Biochemist: The target is a blue (type 1) copper domain-containing protein from Alphaproteobacteria: MFTSNLVHAENHSIDQVIDLNALTPEEIYRFDPNYLWIEPGDTISFLNSTGNHTVTSINGMWPKGAPLVKIEHKSVANVTFDIPGIYGFKCKVHGRHGMYALIVVGSPDSNINDLEFSNIGKLGRKVFENLLERMRKEMAKR

The starting binder is a nanobody: QVQLQESGGGLVQAGGSLRLSCAASGNIFDDSEFGWYRQAPGKEREFVAAIIDAGRLEYADSVKGRFTISRDNAKNTVYLQMNSLKPEDTAVYYCASFGLGYWGQGTQVTVSS

This is the structural model for those sequences.
Amino acid sequence: MFTSNLVHAENHSIDQVIDLNALTPEEIYRFDPNYLWIEPGDTISFLNSTGNHTVTSINGMWPKGAPLVKIEHKSVANVTFDIPGIYGFKCKVHGRHGMYALIVVGSPDSNINDLEFSNIGKLGRKVFENLLERMRKEMAKR
Amino acid sequence: QVQLQESGGGLVQAGGSLRLSCAASGNIFDDSEFGWYRQAPGKEREFVAAIIDAGRLEYADSVKGRFTISRDNAKNTVYLQMNSLKPEDTAVYYCASFGLGYWGQGTQVTVSS
């Protein structure tokens, strides 16, 4: 059996950014992109592009059994995501300024009803509500 | 409810000086980072100056050496000292709180030749 359309693990990039030229204050500290839908086995390269940022798993927004992420002070770090579900992460220092991201791996079904928002602040909640809405719209198309 | 209130704008001759103030509500000030932005007619809003992280000062290249951002924690106020003003500094100046995602209402600065 020949495969002309092999399923490849893909490599994605997320920049960690301070952008003082952003049009709104909540966009100044950000992951770029701050939303991705990827497949199990895909890898994300986290690039500490500008500023001094971390990538930290959000308690209550992580699939059961998936390895936690805590990346500090690295210019680049690669993480492979194998377990389907919704992955929320933040910059530990700049979360209060809205530096949050949401990744869907394969399908959100495993933990979509179990997300906990008690560990994010007011600006983070605003950012996450927008990210969740993007996810829901993509779910409806799939 | 007003969270950030700018003042101190006005008309000034080229080469002159102005000091802008941004008064913040008490508890907004404690963990917030602040910046000044400006918008000239027909242009996009642009960055001017910020106090970020543990007090690190950042400036747009166009204002370095002429503008100084500072804060007074006792007064819950952020300042922008503007010296050696040029006609191209004419704009509405906005204060922003990064921690809460608020803009002020803006204060007009007009620099005449």

Where do they meet?

Structural biologist: On a patch with two characters. The target's Leu20, Pro25, Ile28 and Tyr29 offer a hydrophobic surface to the binder's Phe47, Phe98 and Trp103. Nearby, the target's Tyr29, His94, Arg96 and His97 hydrogen-bond with CDR1 and CDR2. Numbering is sequential along each chain, not by an antibody scheme. All structures and binding outcomes here are computed, not measured.

Biochemist: Binder Ile52 grazes the target's Ile18, Leu20 and Tyr29, while Phe98 in CDR3 rests against its Leu20, Ile28 and Tyr29. Any binding benefit from Ile52Val/Phe98Arg?

Structural biologist: None; it's a predicted liability, and no reliable pose emerges. Putting a charge on that hydrophobic surface is a plausible cause, though the two changes aren't separated. The starting design remains the incumbent, our best so far.

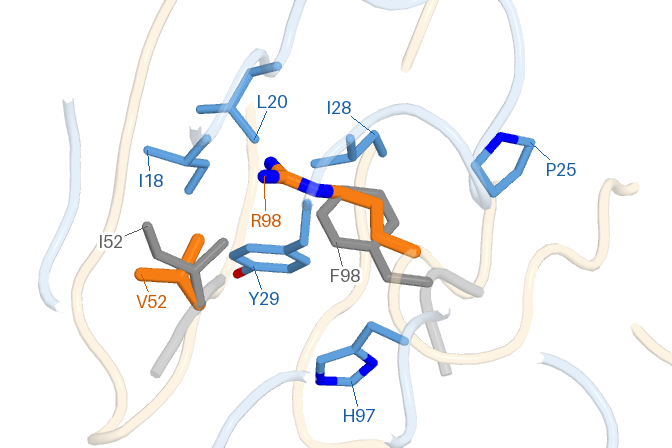
Ile52Val/Phe98Arg laid onto the earlier pose, with old side chains gray, new ones orange and target residues, including Leu20, Ile28 and Tyr29, blue. Throughout, dashed lines are the polar contacts of just the one model drawn; some don't hold up in repeat predictions, and the text doesn't count them.

Biochemist: In CDR1, Glu33 packs against and hydrogen-bonds to target Tyr29 and His97; the binder's Leu100 has no steady partner. Glu33Asp/Leu100Glu: good idea or bad?

Structural biologist: Good idea; predicted affinity rises, and this becomes the incumbent. Asp33 keeps both hydrogen bonds and the His97 packing, while Glu100 finds no lasting contact. The shorter acid may fit more comfortably, but either change could be responsible.

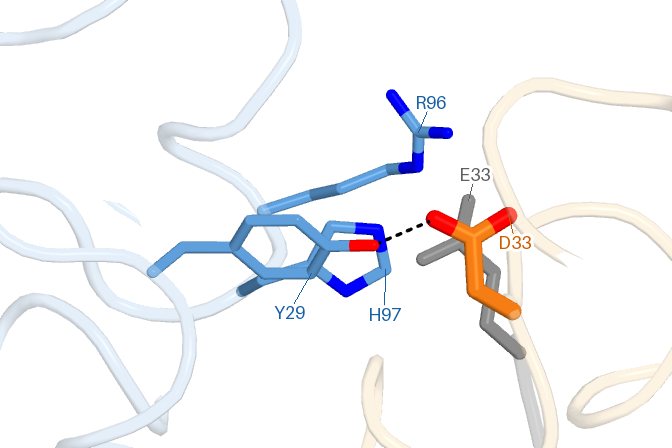
Glu33Asp beside target Tyr29, Arg96 and His97.

Biochemist: Asp53 in CDR2 now lies against target Asn52, hydrogen-bonding to it and His94. Tell me if Asp53Ala compromises binding.

Structural biologist: Yes, modelled binding is compromised. Alanine only brushes His94, and the lost hydrogen bonds probably go uncompensated in this pose. The incumbent stays.

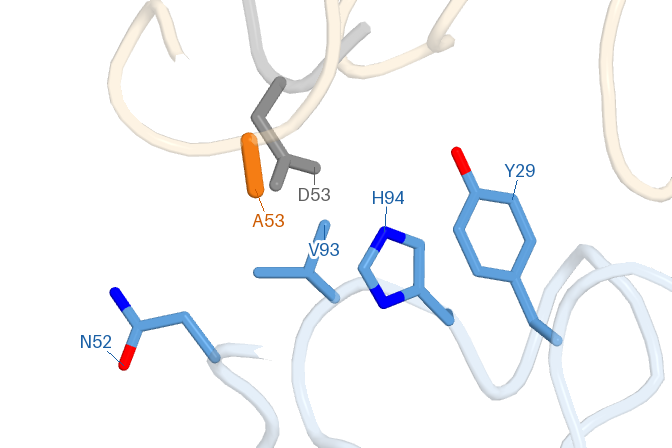
Asp53Ala with target Asn52, Val93 and His94.

Biochemist: Suppose that change came within Asp53Ala/Phe98Leu/Gly99Asn. Binder Phe98 covers target Leu20, Ile28 and Tyr29, and Gly99 scarcely reaches the target's His97 and Leu123. Would this be a poorer binder?

Structural biologist: No, it's predicted to be a better one, and all three changes carry forward. The pose shifts: Leu98 sits on Ile28 and Tyr29, Asn99 hydrogen-bonds to Tyr29 and makes a backbone hydrogen bond with His97, and Ala53 skims target Gly51 and Asn52. Binder Asp33 lets go of His97, but Asp31 gains a backbone hydrogen bond with Asn52, and the binder's Tyr37 and Trp103 meet target Leu23. Since Asp53Ala hurts alone, the CDR3 pair probably supports an arrangement that no longer needs that aspartate.

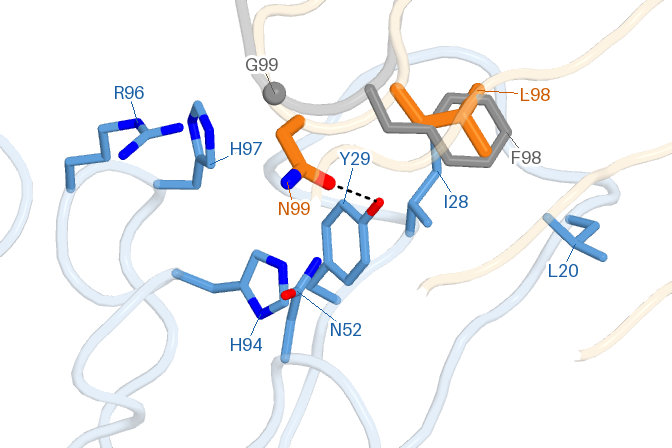
Phe98Leu/Gly99Asn near target Ile28, Tyr29 and His97, with the old binder laid onto the new pose.

Biochemist: Binder Ser32 has no consistent contact, and Ala50 nestles against target Leu20. Any benefit from Ser32Leu/Ala50Tyr?

Structural biologist: None. Computed binding is far worse, with no dependable pose, so both changes are dropped. Tyrosine may be too large for the space beside Leu20, although Leu32 could contribute.

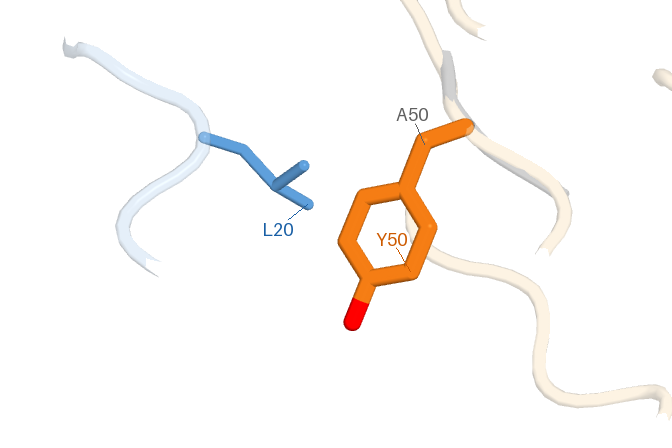
Ala50Tyr laid onto the earlier pose beside target Leu20.

Biochemist: Binder Asp33 still hydrogen-bonds to target Tyr29. Is Asp33Thr a good idea or a bad one?

Structural biologist: A bad one; predicted binding drops sharply, and no convincing pose remains. Threonine is neutral and branched near the backbone, so it probably can't replace the carboxylate as Tyr29's partner. Asp33 stays.

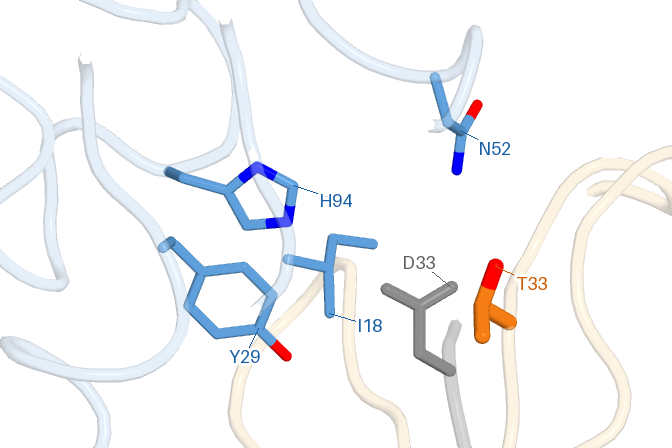
Asp33Thr among target Ile18, Tyr29, Asn52 and His94.

Biochemist: Binder Ala53 lightly touches target Gly51 and Asn52, while Asn99 bonds with the target's Tyr29 and His97. Tell me if Ala53Gly/Asn99Thr compromises binding.

Structural biologist: It does in the prediction, so the incumbent stands. Thr99 keeps the backbone bond and leans on target Arg96 and His97, but lacks the Tyr29 hydrogen bond. Gly53 just grazes Asn52. Either the lost bond or a looser CDR2 could explain it.

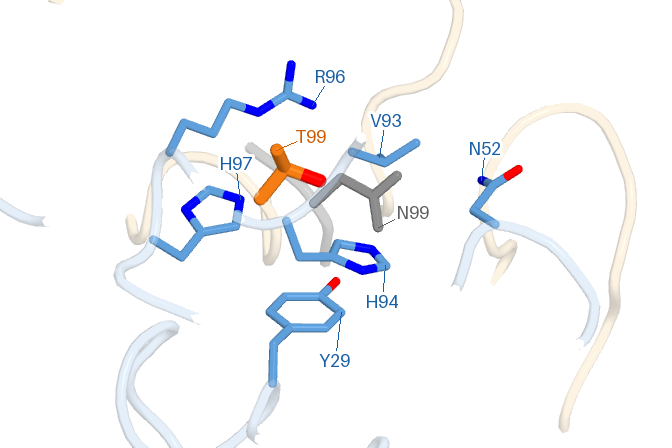
Asn99Thr with target Tyr29, His94, Arg96 and His97.

Biochemist: Binder Ile52 now packs against target Ile18, with Ala53 at the edge of the target's Gly51 and Asn52. Would Ile52Leu/Ala53Pro make a poorer binder?

Structural biologist: Yes, a poorer one is expected, and neither change is kept. Pro53 settles against Asn52, but Leu52 nearly loses Ile18. Isoleucine's shape may matter, or proline may strain the loop.

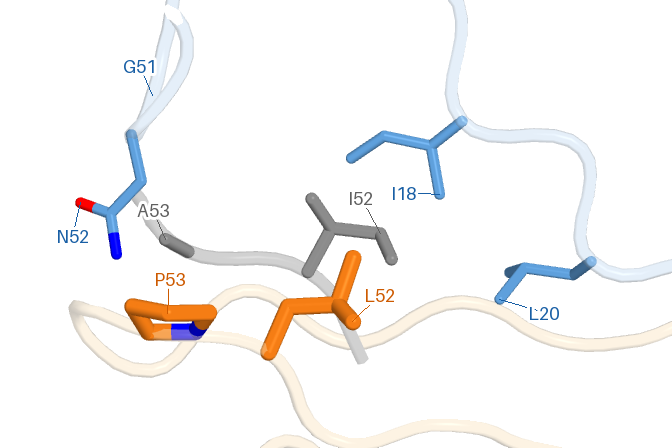
Ile52Leu/Ala53Pro beside target Ile18, Gly51 and Asn52.

Biochemist: Binder Leu98 rests on target Ile28 and Tyr29. Any benefit from Leu98Ile?

Structural biologist: None; it's a modelled liability, so leucine stays. Ile98 adds contact with target Leu20, yet binder Ile52 loses its packing on Ile18, and Asn99 its bond to Tyr29. Moving the branch toward the backbone seems to disturb other contacts.

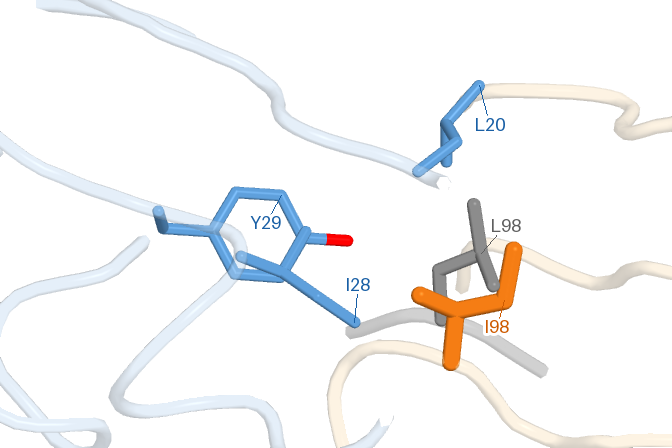
Leu98Ile against target Leu20, Ile28 and Tyr29.

Biochemist: And Leu98Trp, replacing that same leucine over Ile28 and Tyr29: good idea or bad?

Structural biologist: Bad idea; computed binding falls steeply, and the incumbent holds. Tryptophan also reaches target Pro25 and makes a backbone bond with His97, but the pose shifts. Binder Asn99 trades both hydrogen bonds for packing on His97, and Asp31 swaps its Asn52 bond for a salt bridge with target Arg96. The bulky ring apparently displaces a polar network worth more than the new contacts.

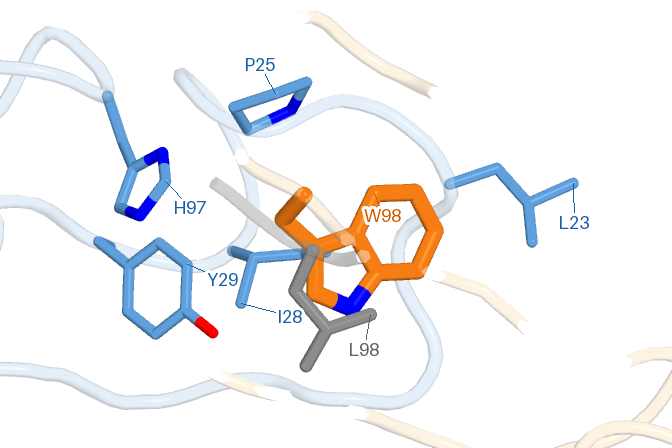
Leu98Trp near target Pro25, Ile28, Tyr29 and His97, with the old binder laid onto the new pose.

Biochemist: Ala54 in CDR2 hardly touches target Gly51. Tell me if Ala54Gly compromises binding.

Structural biologist: It doesn't; it strengthens predicted binding, giving a new incumbent. Gly54 has no steady target contact, so its contacts don't explain the gain. Glycine may let the loop turn more easily.

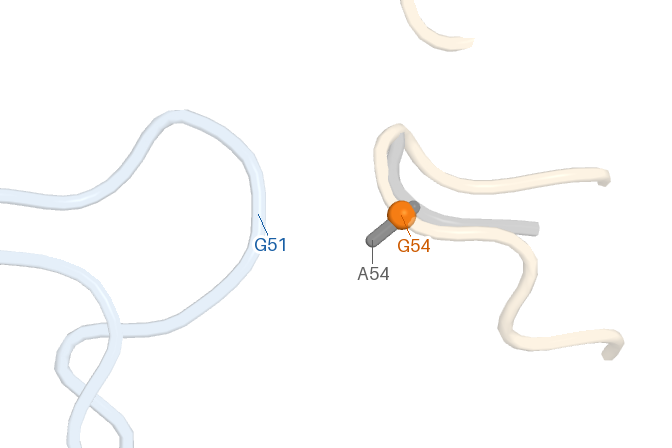
Ala54Gly beside target Gly51.

Biochemist: Binder Asp33 bonds to target Tyr29, and Glu100 skims the target's Pro25 and Arg96. Suppose Asp33Ile/Glu100Gln were present. A poorer binder?

Structural biologist: Yes, far poorer by prediction, so it's set aside. Ile33 touches Tyr29 but cannot form the side-chain hydrogen bond. The binder also loses Asp31's bond to Asn52, Tyr37's packing on Leu23 and Ala53's on Gly51. Given the threonine variant, I suspect position 33, although two negative charges disappear together.

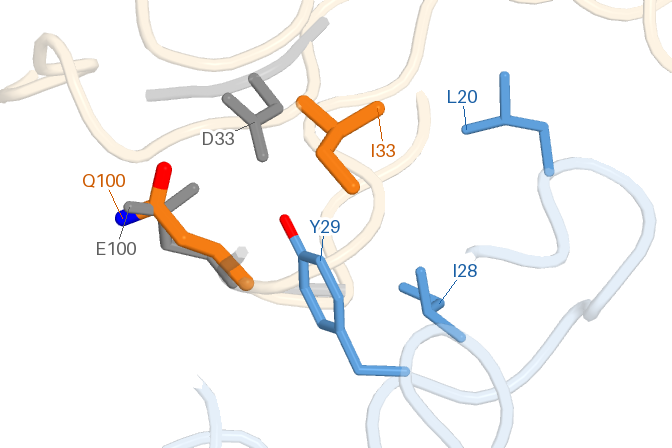
Asp33Ile/Glu100Gln with target Leu20, Ile28 and Tyr29, the old binder laid onto the new pose.

Biochemist: In the incumbent, Asp33 holds target Tyr29, while Asn99 now hydrogen-bonds to target His94 and keeps its backbone bond with His97. Any benefit from Asp33Tyr/Asn99Leu?

Structural biologist: None. It's a large predicted liability without a trustworthy pose, and isn't kept. Replacing two compact hydrogen-bonding residues with greasier ones probably dismantles the polar side of the interface.

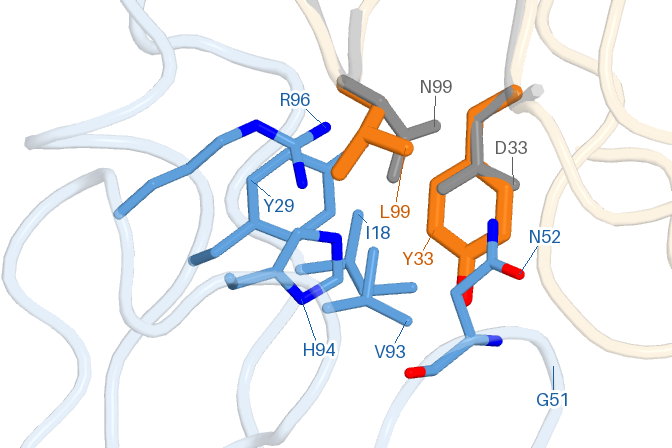
Asp33Tyr/Asn99Leu laid onto the earlier pose near target Tyr29, Asn52 and His94.

Biochemist: The binder's Ala50 and Ala53 sit against target Leu20 and Gly51, respectively. Ala50Ser/Ala53Ile: good idea or bad?

Structural biologist: Bad idea; modelled binding drops, and both alanines stay. Ser50 still meets Leu20, and Ile53 reaches Asn52 as well as Gly51, so the contacts alone don't explain it. A hydroxyl beside leucine, or a hydrophobic group beside asparagine, may be a poor match.

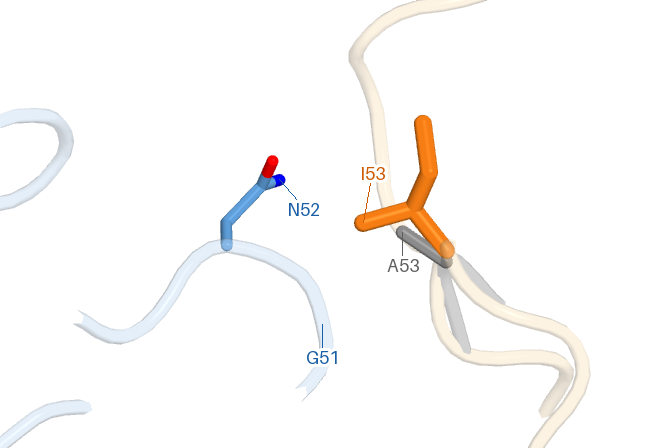
Ala53Ile beside target Gly51 and Asn52.

Biochemist: Tell me if Ala53Gly alone, removing the methyl group next to target Gly51, compromises binding.

Structural biologist: Yes, predicted binding weakens, so alanine is retained. Gly53 makes only glancing contact with Gly51, suggesting that the methyl group supplies useful packing or steadies the loop.

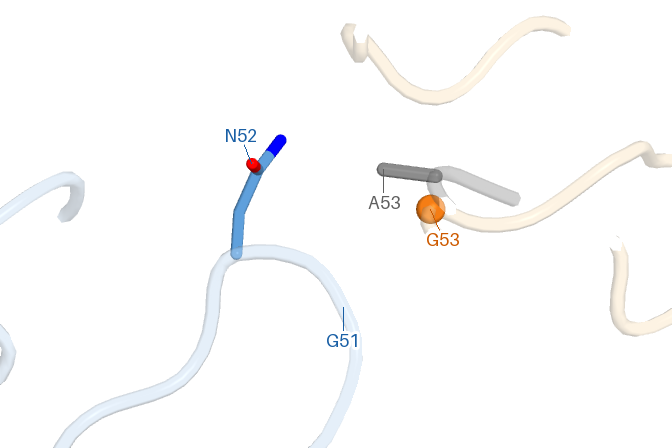
Ala53Gly with target Gly51 and Asn52.

Biochemist: Which design comes out best overall?

Structural biologist: The one carrying Glu33Asp/Asp53Ala/Ala54Gly/Phe98Leu/Gly99Asn/Leu100Glu. It is predicted to bind far better than the start, with moderate confidence in its interface: QVQLQESGGGLVQAGGSLRLSCAASGNIFDDSDFGWYRQAPGKEREFVAAIIAGGRLEYADSVKGRFTISRDNAKNTVYLQMNSLKPEDTAVYYCASLNEGYWGQGTQVTVSS

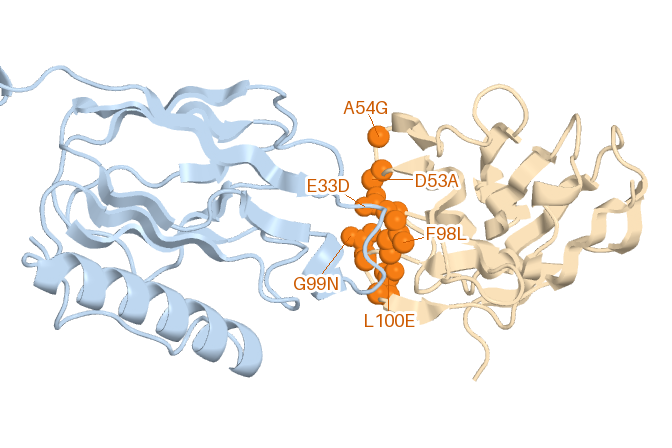
The final complex, with the target pale blue, the binder pale orange and side chains that differ from the start as orange spheres.

Biochemist: So what does this target want from a binder?

Structural biologist: The predictions favor compact hydrogen-bonding residues beside a closely fitted hydrophobic surface. On the polar side, binder Asp33 pairs with target Tyr29, Asn99 with His94 and His97, and Asp31, through a backbone bond, with Asn52.

On the hydrophobic side, leucine at binder position 98 suits target Ile28 and Tyr29 better than isoleucine or tryptophan. The binder's Phe47, Ala50 and Glu58 surround target Leu20, whose backbone bonds to binder Tyr37. That tyrosine joins Arg45 and Trp103 around target Leu23, while Ile52 covers target Ile18. In this pose, CDR2 does best with alanine at 53 and glycine at 54.

The predictions argue against giving up the carboxylate at 33 and, less certainly because those changes come paired, against charge at 98, bulk or polarity at 50, and replacing Asn99. They also discourage extra packing that comes at the expense of the hydrogen-bond network.